Editing a Minibinder Against an Archaeal Nucleotidyltransferase

A tyrosine, with its broad ring and polar tip, stood out in the site studied here, among helices and loops bearing both hydrophobic and charged side chains. The target was a nucleotidyltransferase family protein from Nitrososphaerota, possibly a single domain of it, and the binder was a helical miniprotein of 64 residues.

Target sequence: MTQALILAGGRGERLRPITDYVPKPLVPLDNIPLLEWQLRYLQQFDIYDVVICAGYKTELIQNFLNRGRYSQVNISVESEPLGTGGAIKNAANYIHDEFYVLNGDIITDIDINLIKHNHVASVPLRTQFGTLNIKGDSIVEFNEKQIIKDRWINAGIYHFGTDVLKDLPIKGDIERTLFPVWAQKGKLKVAKFPNAKWYSIDSFKDLHKCSSHVRDIITPKSPY

Starting binder: MSLEELIDILMKELFENRSEDGASDDELEKLFRRYLEENGIDEEDREEFELVFKYFIQALRLYF

Predicted structure:
């Protein structure tokens, strides 16, 4: 199994004004494009058959792929915003069999091989603040750690077969459409990664925080 | 003028100056610093401008 989709739709509004000039996949993270970090992550697992789902400034993405010797990477072009579920369905003609889906804003050291068929990767919930357990007006526990044990979030990496395609919407987010329905039917499993390093890049503060760690998470290869 | 509009103007000026003969990272930083002073950007908003500038300069190096 060697195919992956990177969901890189949207305009990256929280990274304006840079995203007025470059699409979010090309926004630098420690002097390397976010997309290239993700391609190098996939290459660590021998995944070279990659499709990028994008609709904004796709010519710039193609130019980058050609210059970086990623010319074999395909772009599935979205002519309008389709959402994460619609983006995968729009890429159906590129999909041969089982595939991974990677949200385009994720930097992680999760071992993608541990995400089995119909599994969604998950990491522990983190909070900005410590939490309280309360009973009535009483505080019964102070929890100073920023990691909430036994609460798990969607880490943005999935493993599916082609049968997922018929249940995906033409337009809409997978998280709001297919996932709730498949969860009710018992079709979604979770792969838990309690010790993974995991960053979601949405703002300049996220970029800055991740930049000081990304080389410890992903060992980049020379573009040649 | 809104903060968003001020950032948009700054980025347009930085982008246009990247193509001028002799423009360097130092010259772009001087333009950035002068812009912050002339527009009275407060300390909270200055931090956001600094981050935007940092990552925009990296983008200029990679693509433009």
């Amino acid at each position: 199994m060697t195919q992956a989709l990177i969901l890189a739709g949207g305009r990256g509004e929280r990274l304006r004004p840079i995203t007025d000039y470059v699409p979010k996949p090309l926004v630098p993270l420690d002097n390397i494009p976010l997309l290239e970090w993700q391609l190098r992550y996939l290459q660590q697992f021998d995944i070279y058959d990659v499709v990028i789902c994008a609709g904004y400034k796709t010519e710039l993405i193609q130019n980058f792929l050609n210059r970086g010797r990623y010319s074999q990477v395909n772009i599935s072009v979205e002519s309008e915003p389709l959402g994460t579920g619609g983006a995968i369905k729009n890429a159906a003609n590129y999909i041969h069999d089982e595939f991974y889906v990677l949200n385009g804003d994720i930097i992680t050291d999760i071992d993608i091989n541990l995400i089995k068929h119909n599994h969604v990767a998950s990491v522990p919930l983190r909070t900005q603040f410590g939490t309280l357990n309360i009973k009535g007006d009483s505080i019964v526990e102070f929890n100073e750690k920023q990691i909430i044990k036994d609460r798990w979030i969607n880490a943005g990496i999935y493993h599916f077969g082609t049968d997922v395609l018929k249940d995906l919407p033409i337009k809409g987010d997978i998280e709001r459409t297919l996932f709730p329905v498949w969860a009710q039917k018992g079709k979604l499993k979770v792969a838990k990664f309690p010790n993974a390093k995991w960053y979601s890049i949405d703002s300049f503060k996220d970029l800055h925080k991740c930049s000081s760690h990304v080389r410890d998470i992903i060992t980049p290869k020379s573009p040649y | 003028m809104s903060l968003e509009e001020l950032i948009d103007i700054l980025m347009k000026e930085l982008f246009e100056n990247r193509s001028e003969d002799g423009a360097s990272d130092d010259e772009l930083e001087k333009l950035f610093r002068r812009y912050l002073e002339e527009n009275g950007i407060d300390e909270e908003d200055r931090e956001e401008f600094e981050l935007v500038f940092k990552y925009f300069i990296q983008a200029l190096r990679l693509y433009f």

Nothing was measured in a laboratory: all structures were predicted, and each effect was judged by a computed score for the interface.

In the starting model, the binder's first helix lay along the target's Arg16, Pro17, Asp20 and that tyrosine, Tyr21. Its third helix ran from the target's Phe204 and His208 toward loop residues Val22, Pro28, Asn31 and Pro33. Each round edited the working design, the best binder so far, and was compared with it.

1. The first round changed Tyr63 to Gln, near the end of the third helix. The tyrosine had rested against the target's Val22 and Leu26 and formed a hydrogen bond with the Leu26 backbone. The predicted effect was strongly negative. Glutamine reached only Val22, and the binder's Phe56 and Phe64 lost their contacts with the target's Tyr21 and Val22, respectively. Although glutamine can form hydrogen bonds, it probably lacked the length and flat surface to replace the ring.

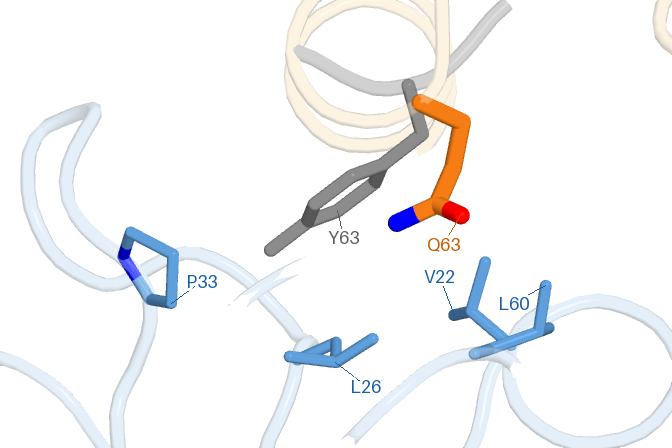
Tyr63 to Gln near the target's Val22, Leu26 and Pro33, with the old side chain gray, the new one orange and target residues blue. Throughout, dashed lines are the polar contacts of just the one model drawn; only those that persist from model to model count as bonds in the text.

2. Two edits came together in the third helix, Val52 to Phe and Tyr55 to Trp. The valine had touched the target's Pro17 and Phe204. The tyrosine had lain against the target's Phe204, Leu207 and His208, with hydrogen bonds to Ser211 and the His208 backbone. The pair came out far behind in the prediction, and the binder could no longer be placed with confidence. The larger rings may have crowded the interface, but neither edit could be blamed individually.

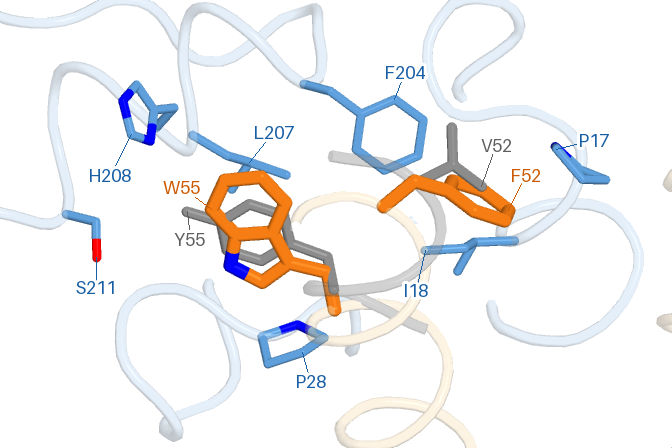
Val52 to Phe and Tyr55 to Trp, with the target's Pro17, Phe204, Leu207, His208 and Ser211.

3. Phe56 to Val replaced a third-helix ring that had nestled against the target's Ile18 and Tyr21. This edit was expected to hurt. Valine kept Ile18 but fell short of Tyr21, which the binder's Met11 now touched. Contact between the aromatic rings probably offered something that a small hydrophobic group could not.

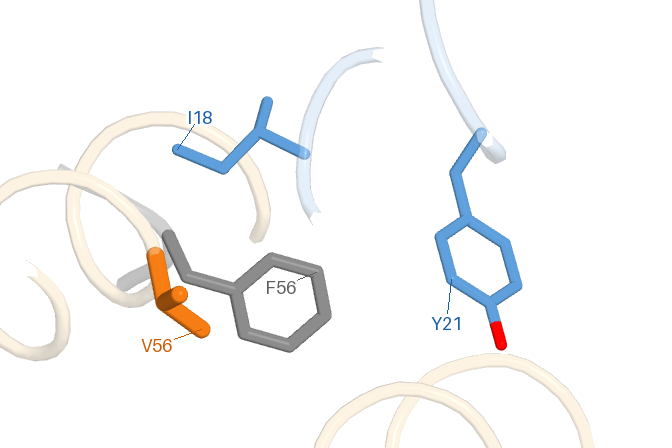
Phe56 to Val beside the target's Ile18 and Tyr21.

4. This round combined Lys54 to Arg with Ala59 to Glu, both in the third helix. The lysine had been hydrogen-bonded to the target's His208, and the alanine had sat against the target's Pro28. The result was a large predicted loss, with no reliable binding arrangement. A carboxylate pressed against proline would give up water for little return, making Glu59 a plausible cause, though the arginine could not be excluded.

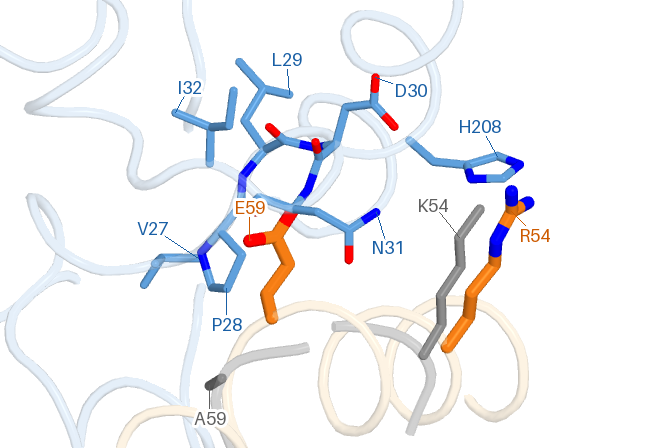
Lys54 to Arg and Ala59 to Glu, laid onto the earlier design's pose near the target's Pro28, Asp30, Asn31 and His208.

5. Leu51 to Ser altered the third helix where it met the target's Phe204, Lys205 and His208. The variant was far inferior by the score. Serine only grazed His208, and the binder's Met11 and Val52 both came away from the target's Pro17. So small and polar a side chain presumably left uncovered the rings and lysine stem that leucine had shielded.

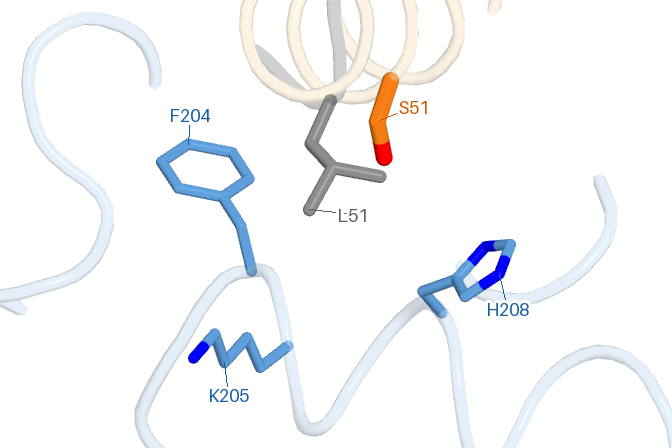
Leu51 to Ser facing the target's Phe204, Lys205 and His208.

6. Tyr55 to Val removed the ring that had spanned the target's Phe204, Leu207 and His208, along with its hydrogen bonds. The prediction was essentially unchanged, and the working design kept tyrosine. Valine touched the target's Ile18 and Phe204, while the binder's Leu3 and Glu4 picked up the target's Pro17. The new packing may have compensated, but the result suggested that the hydrogen bonds were dispensable.

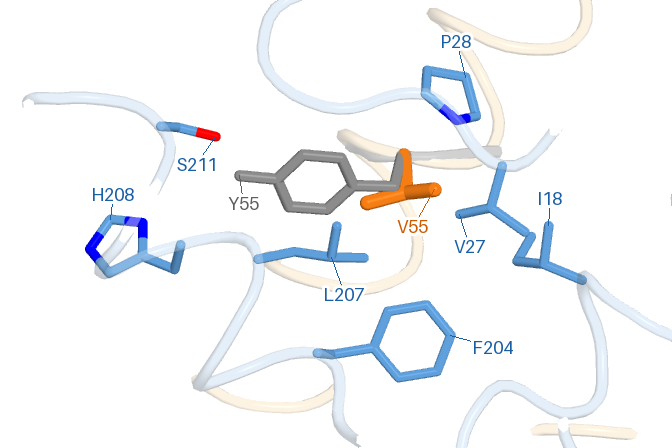
Tyr55 to Val among the target's Ile18, Phe204, Leu207, His208 and Ser211.

7. Phe56 to Met put a flexible chain in place of the ring against the target's Ile18 and Tyr21. It came out behind in the prediction. Like valine, methionine held Ile18 and missed Tyr21. Since a short and a long hydrophobic side chain lost the same contact, the flat shape of phenylalanine seemed to matter.

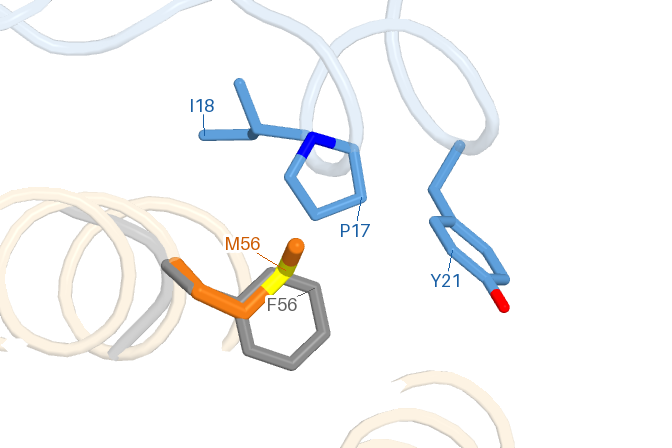
Phe56 to Met near the target's Pro17, Ile18 and Tyr21.

8. Leu51 to Pro returned to the residue covering the target's Phe204, Lys205 and His208. The edit was expected to hurt badly. Proline made only a glancing contact with Phe204. Besides its short reach, it lacks the backbone amide hydrogen used in helical bonding, so it may also have strained the third helix.

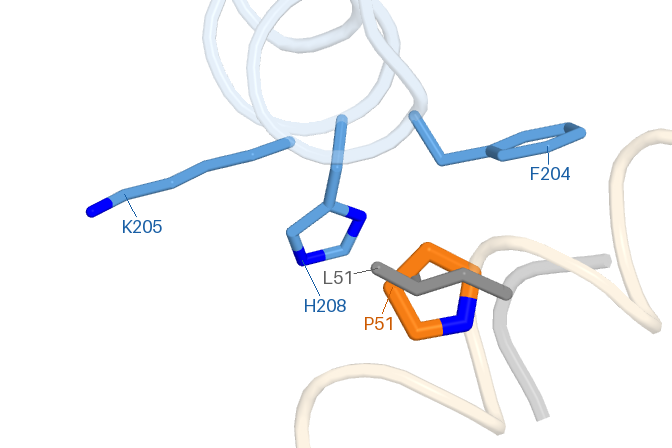
Leu51 to Pro opposite the target's Phe204, Lys205 and His208.

9. In the first helix, Asp8 to Leu removed a charge that had formed a salt bridge with the target's Arg16 while lying near the similarly charged Asp20. The predicted effect was negative. Leucine found no lasting partner, and the binder's Met11 and Phe15 lost the target's Pro17 and Tyr21, respectively. A hydrophobic group probably suited these charged surroundings poorly. The salt bridge alone was an incomplete explanation, since it had also vanished in round 6 without a net cost.

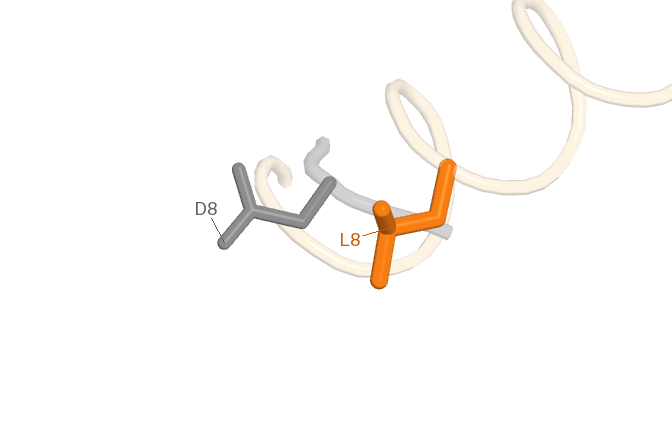
Asp8 to Leu, with the old binder laid onto the new pose and no target residue close enough to draw.

10. Ala59 to Met lengthened a third-helix side chain that had touched only the target's Pro28. This brought a predicted gain, and Met59 entered the working design. Methionine kept Pro28 and extended to the target's Tyr21 and Val22, apparently filling a hydrophobic space that alanine had left open. The binder's Ile7 and Met11 also met Tyr21, although Asp8 lost its salt bridge.

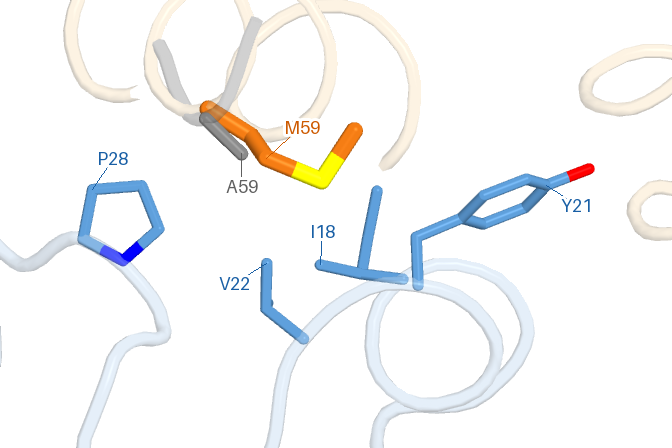
Ala59 to Met with the target's Ile18, Tyr21, Val22 and Pro28.

11. Glu4 to Lys, in the first helix, was paired with Leu51 to Thr. The glutamate had formed a salt bridge with the target's Arg16 and lain near its Asp20; the leucine now touched the target's Phe204 and His208. The variant was superior by the score, and both edits were carried forward. Threonine retained only Phe204, and lysine sat near the positive Arg16, so their own contacts did not explain the gain. Elsewhere, the binder's Met11 and Phe15 regained the target's Pro17 and Tyr21, respectively. This round alone could not apportion the credit.

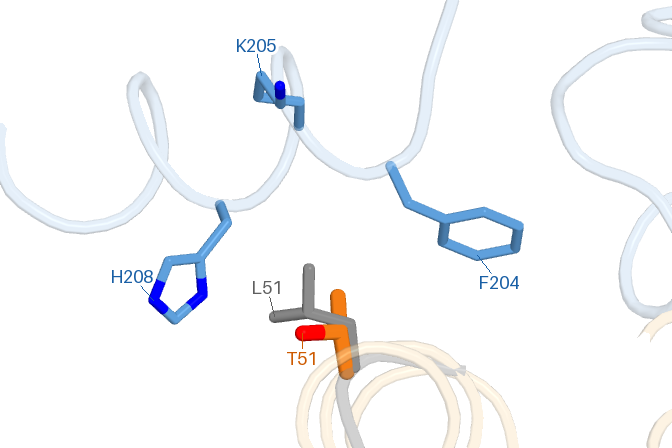
Leu51 to Thr, one of the paired edits, by the target's Phe204, Lys205 and His208.

12. Tyr63 to Leu replaced a ring that now contacted the target's Val22, Leu26 and Pro33 and still bonded to the Leu26 backbone. A large predicted loss followed. Leucine preserved the packing with Val22 and Leu26 but gave up Pro33 and the hydrogen bond. Together with round 1, this suggested that the position needed both a broad nonpolar face and a well-placed polar tip.

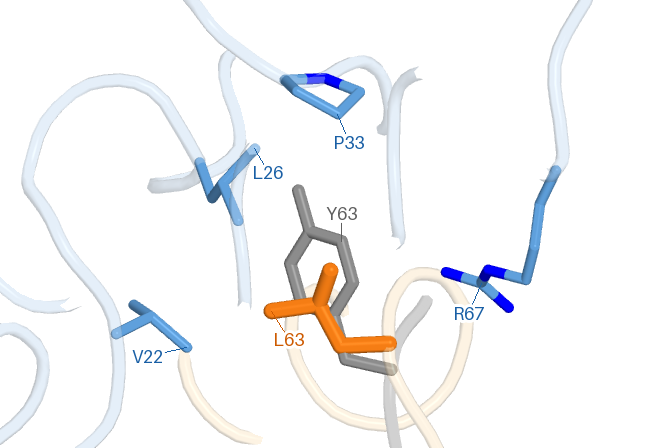
Tyr63 to Leu near the target's Val22, Leu26 and Pro33.

13. Phe15 to Glu put a charge where a first-helix ring had leaned on the target's Tyr21. The variant was inferior by the score. Glutamate made no persistent contact, even as the binder's Asp8 gained a hydrogen bond to Tyr21 and Lys4 a salt bridge to the target's Asp20. These polar links apparently did not make up for the lost nonpolar packing.

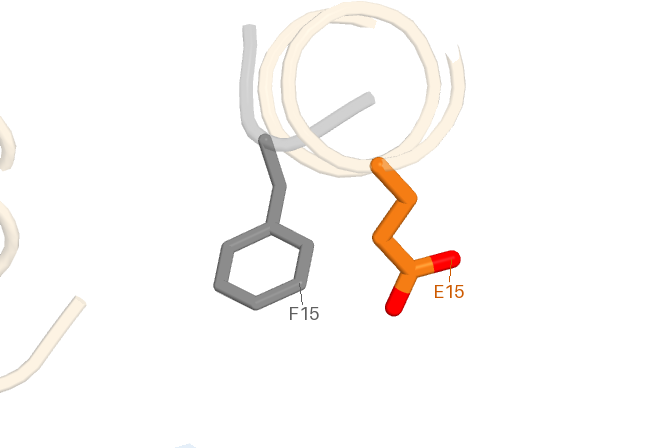
Phe15 to Glu, with the old binder laid onto the new pose and no target residue within drawing range.

14. Thr51 to Leu restored the original residue where threonine had touched only the target's Phe204. The variant came out ahead in the prediction and became the working design. Leucine again covered the target's Phe204, Lys205 and His208, consistent with a preference for greater hydrophobic reach. The design now differed from that of round 10 only by Lys4, which pointed to Glu4 to Lys as the source of the gain in round 11.

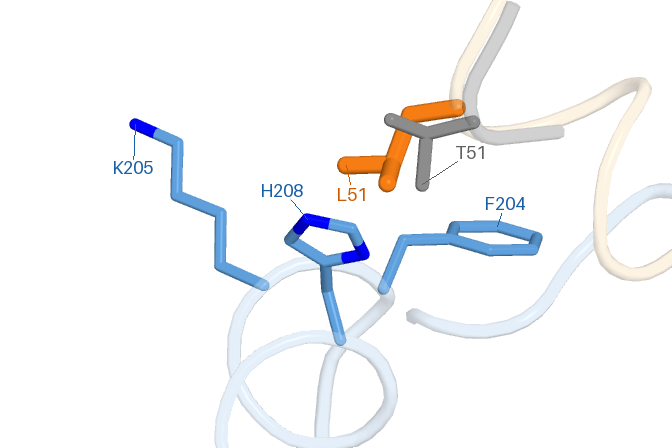
Thr51 to Leu against the target's Phe204, Lys205 and His208.

15. Ile7 to Leu and Arg18 to Lys were made together in the first helix. The isoleucine had touched the target's Pro17, whereas the arginine had no regular partner on the target. The pair was expected to hurt. Leu7 kept Pro17 and added the target's Tyr21, and Lys18 stayed out of contact, but the binder's Met11 lost Pro17 and Asp8 lost its salt bridge. The helix may have settled less favorably, though the edits could not be separated.

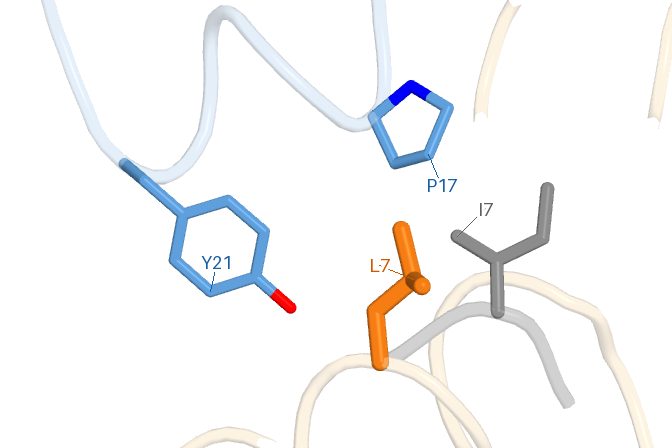
Ile7 to Leu near the target's Pro17 and Tyr21, with the old binder laid onto the new pose.

16. Asp42 to Ser changed a binder loop residue that had made no sustained contact with the target. The predicted effect was sharply negative. Serine also stayed clear of the target, so direct contacts offered no explanation. The binder's Asp8, Met11 and Phe15 all lost interactions, hinting that the loop helped position the helices.

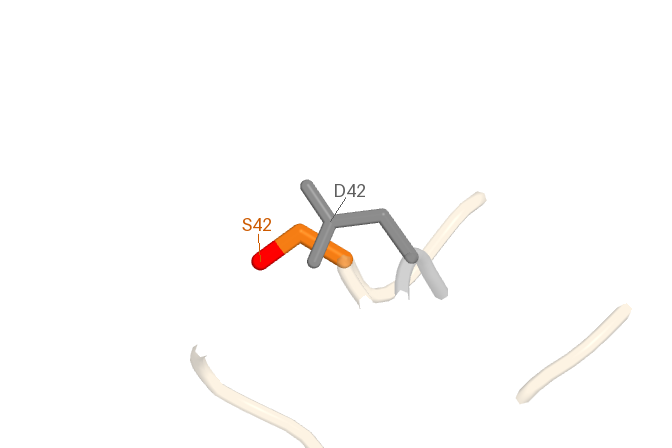
Asp42 to Ser, with no target residue near enough to be shown.

The best design was that of round 14, which differed from the start by Glu4 to Lys and Ala59 to Met. It was far superior to the starting binder by the score, and its interface was predicted with confidence.

Final binder: MSLKELIDILMKELFENRSEDGASDDELEKLFRRYLEENGIDEEDREEFELVFKYFIQMLRLYF

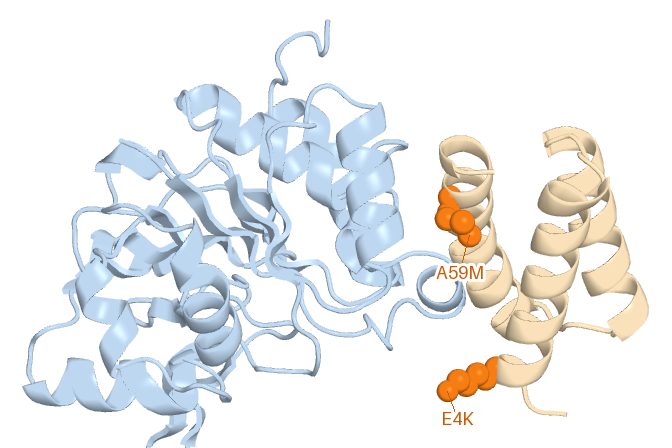
The final complex, with the target pale blue, the binder pale orange and the side chains that differ from the start as orange spheres.

The predictions favored a largely hydrophobic third helix: leucine at binder position 51 over the target's Phe204, Lys205 and His208; phenylalanine at 56 against its Ile18 and Tyr21; methionine at 59 across its Ile18, Tyr21, Val22 and Pro28; and tyrosine at 63, covering its Val22 and bonding to its Leu26 backbone. Position 55 accepted either tyrosine or valine. In the first helix, they favored phenylalanine at 15 beside the target's Tyr21, aspartate at 8 near its Arg16 and, for unclear reasons, lysine at 4.

The changes to avoid, on the same computed evidence, were short side chains at 51, loss of the rings at 15, 56 or 63, leucine at 8 and serine in place of the loop's Asp42. Larger rings at 52 and 55, Arg54 with Glu59, and Leu7 with Lys18 were disfavored as pairs, with their individual effects unknown.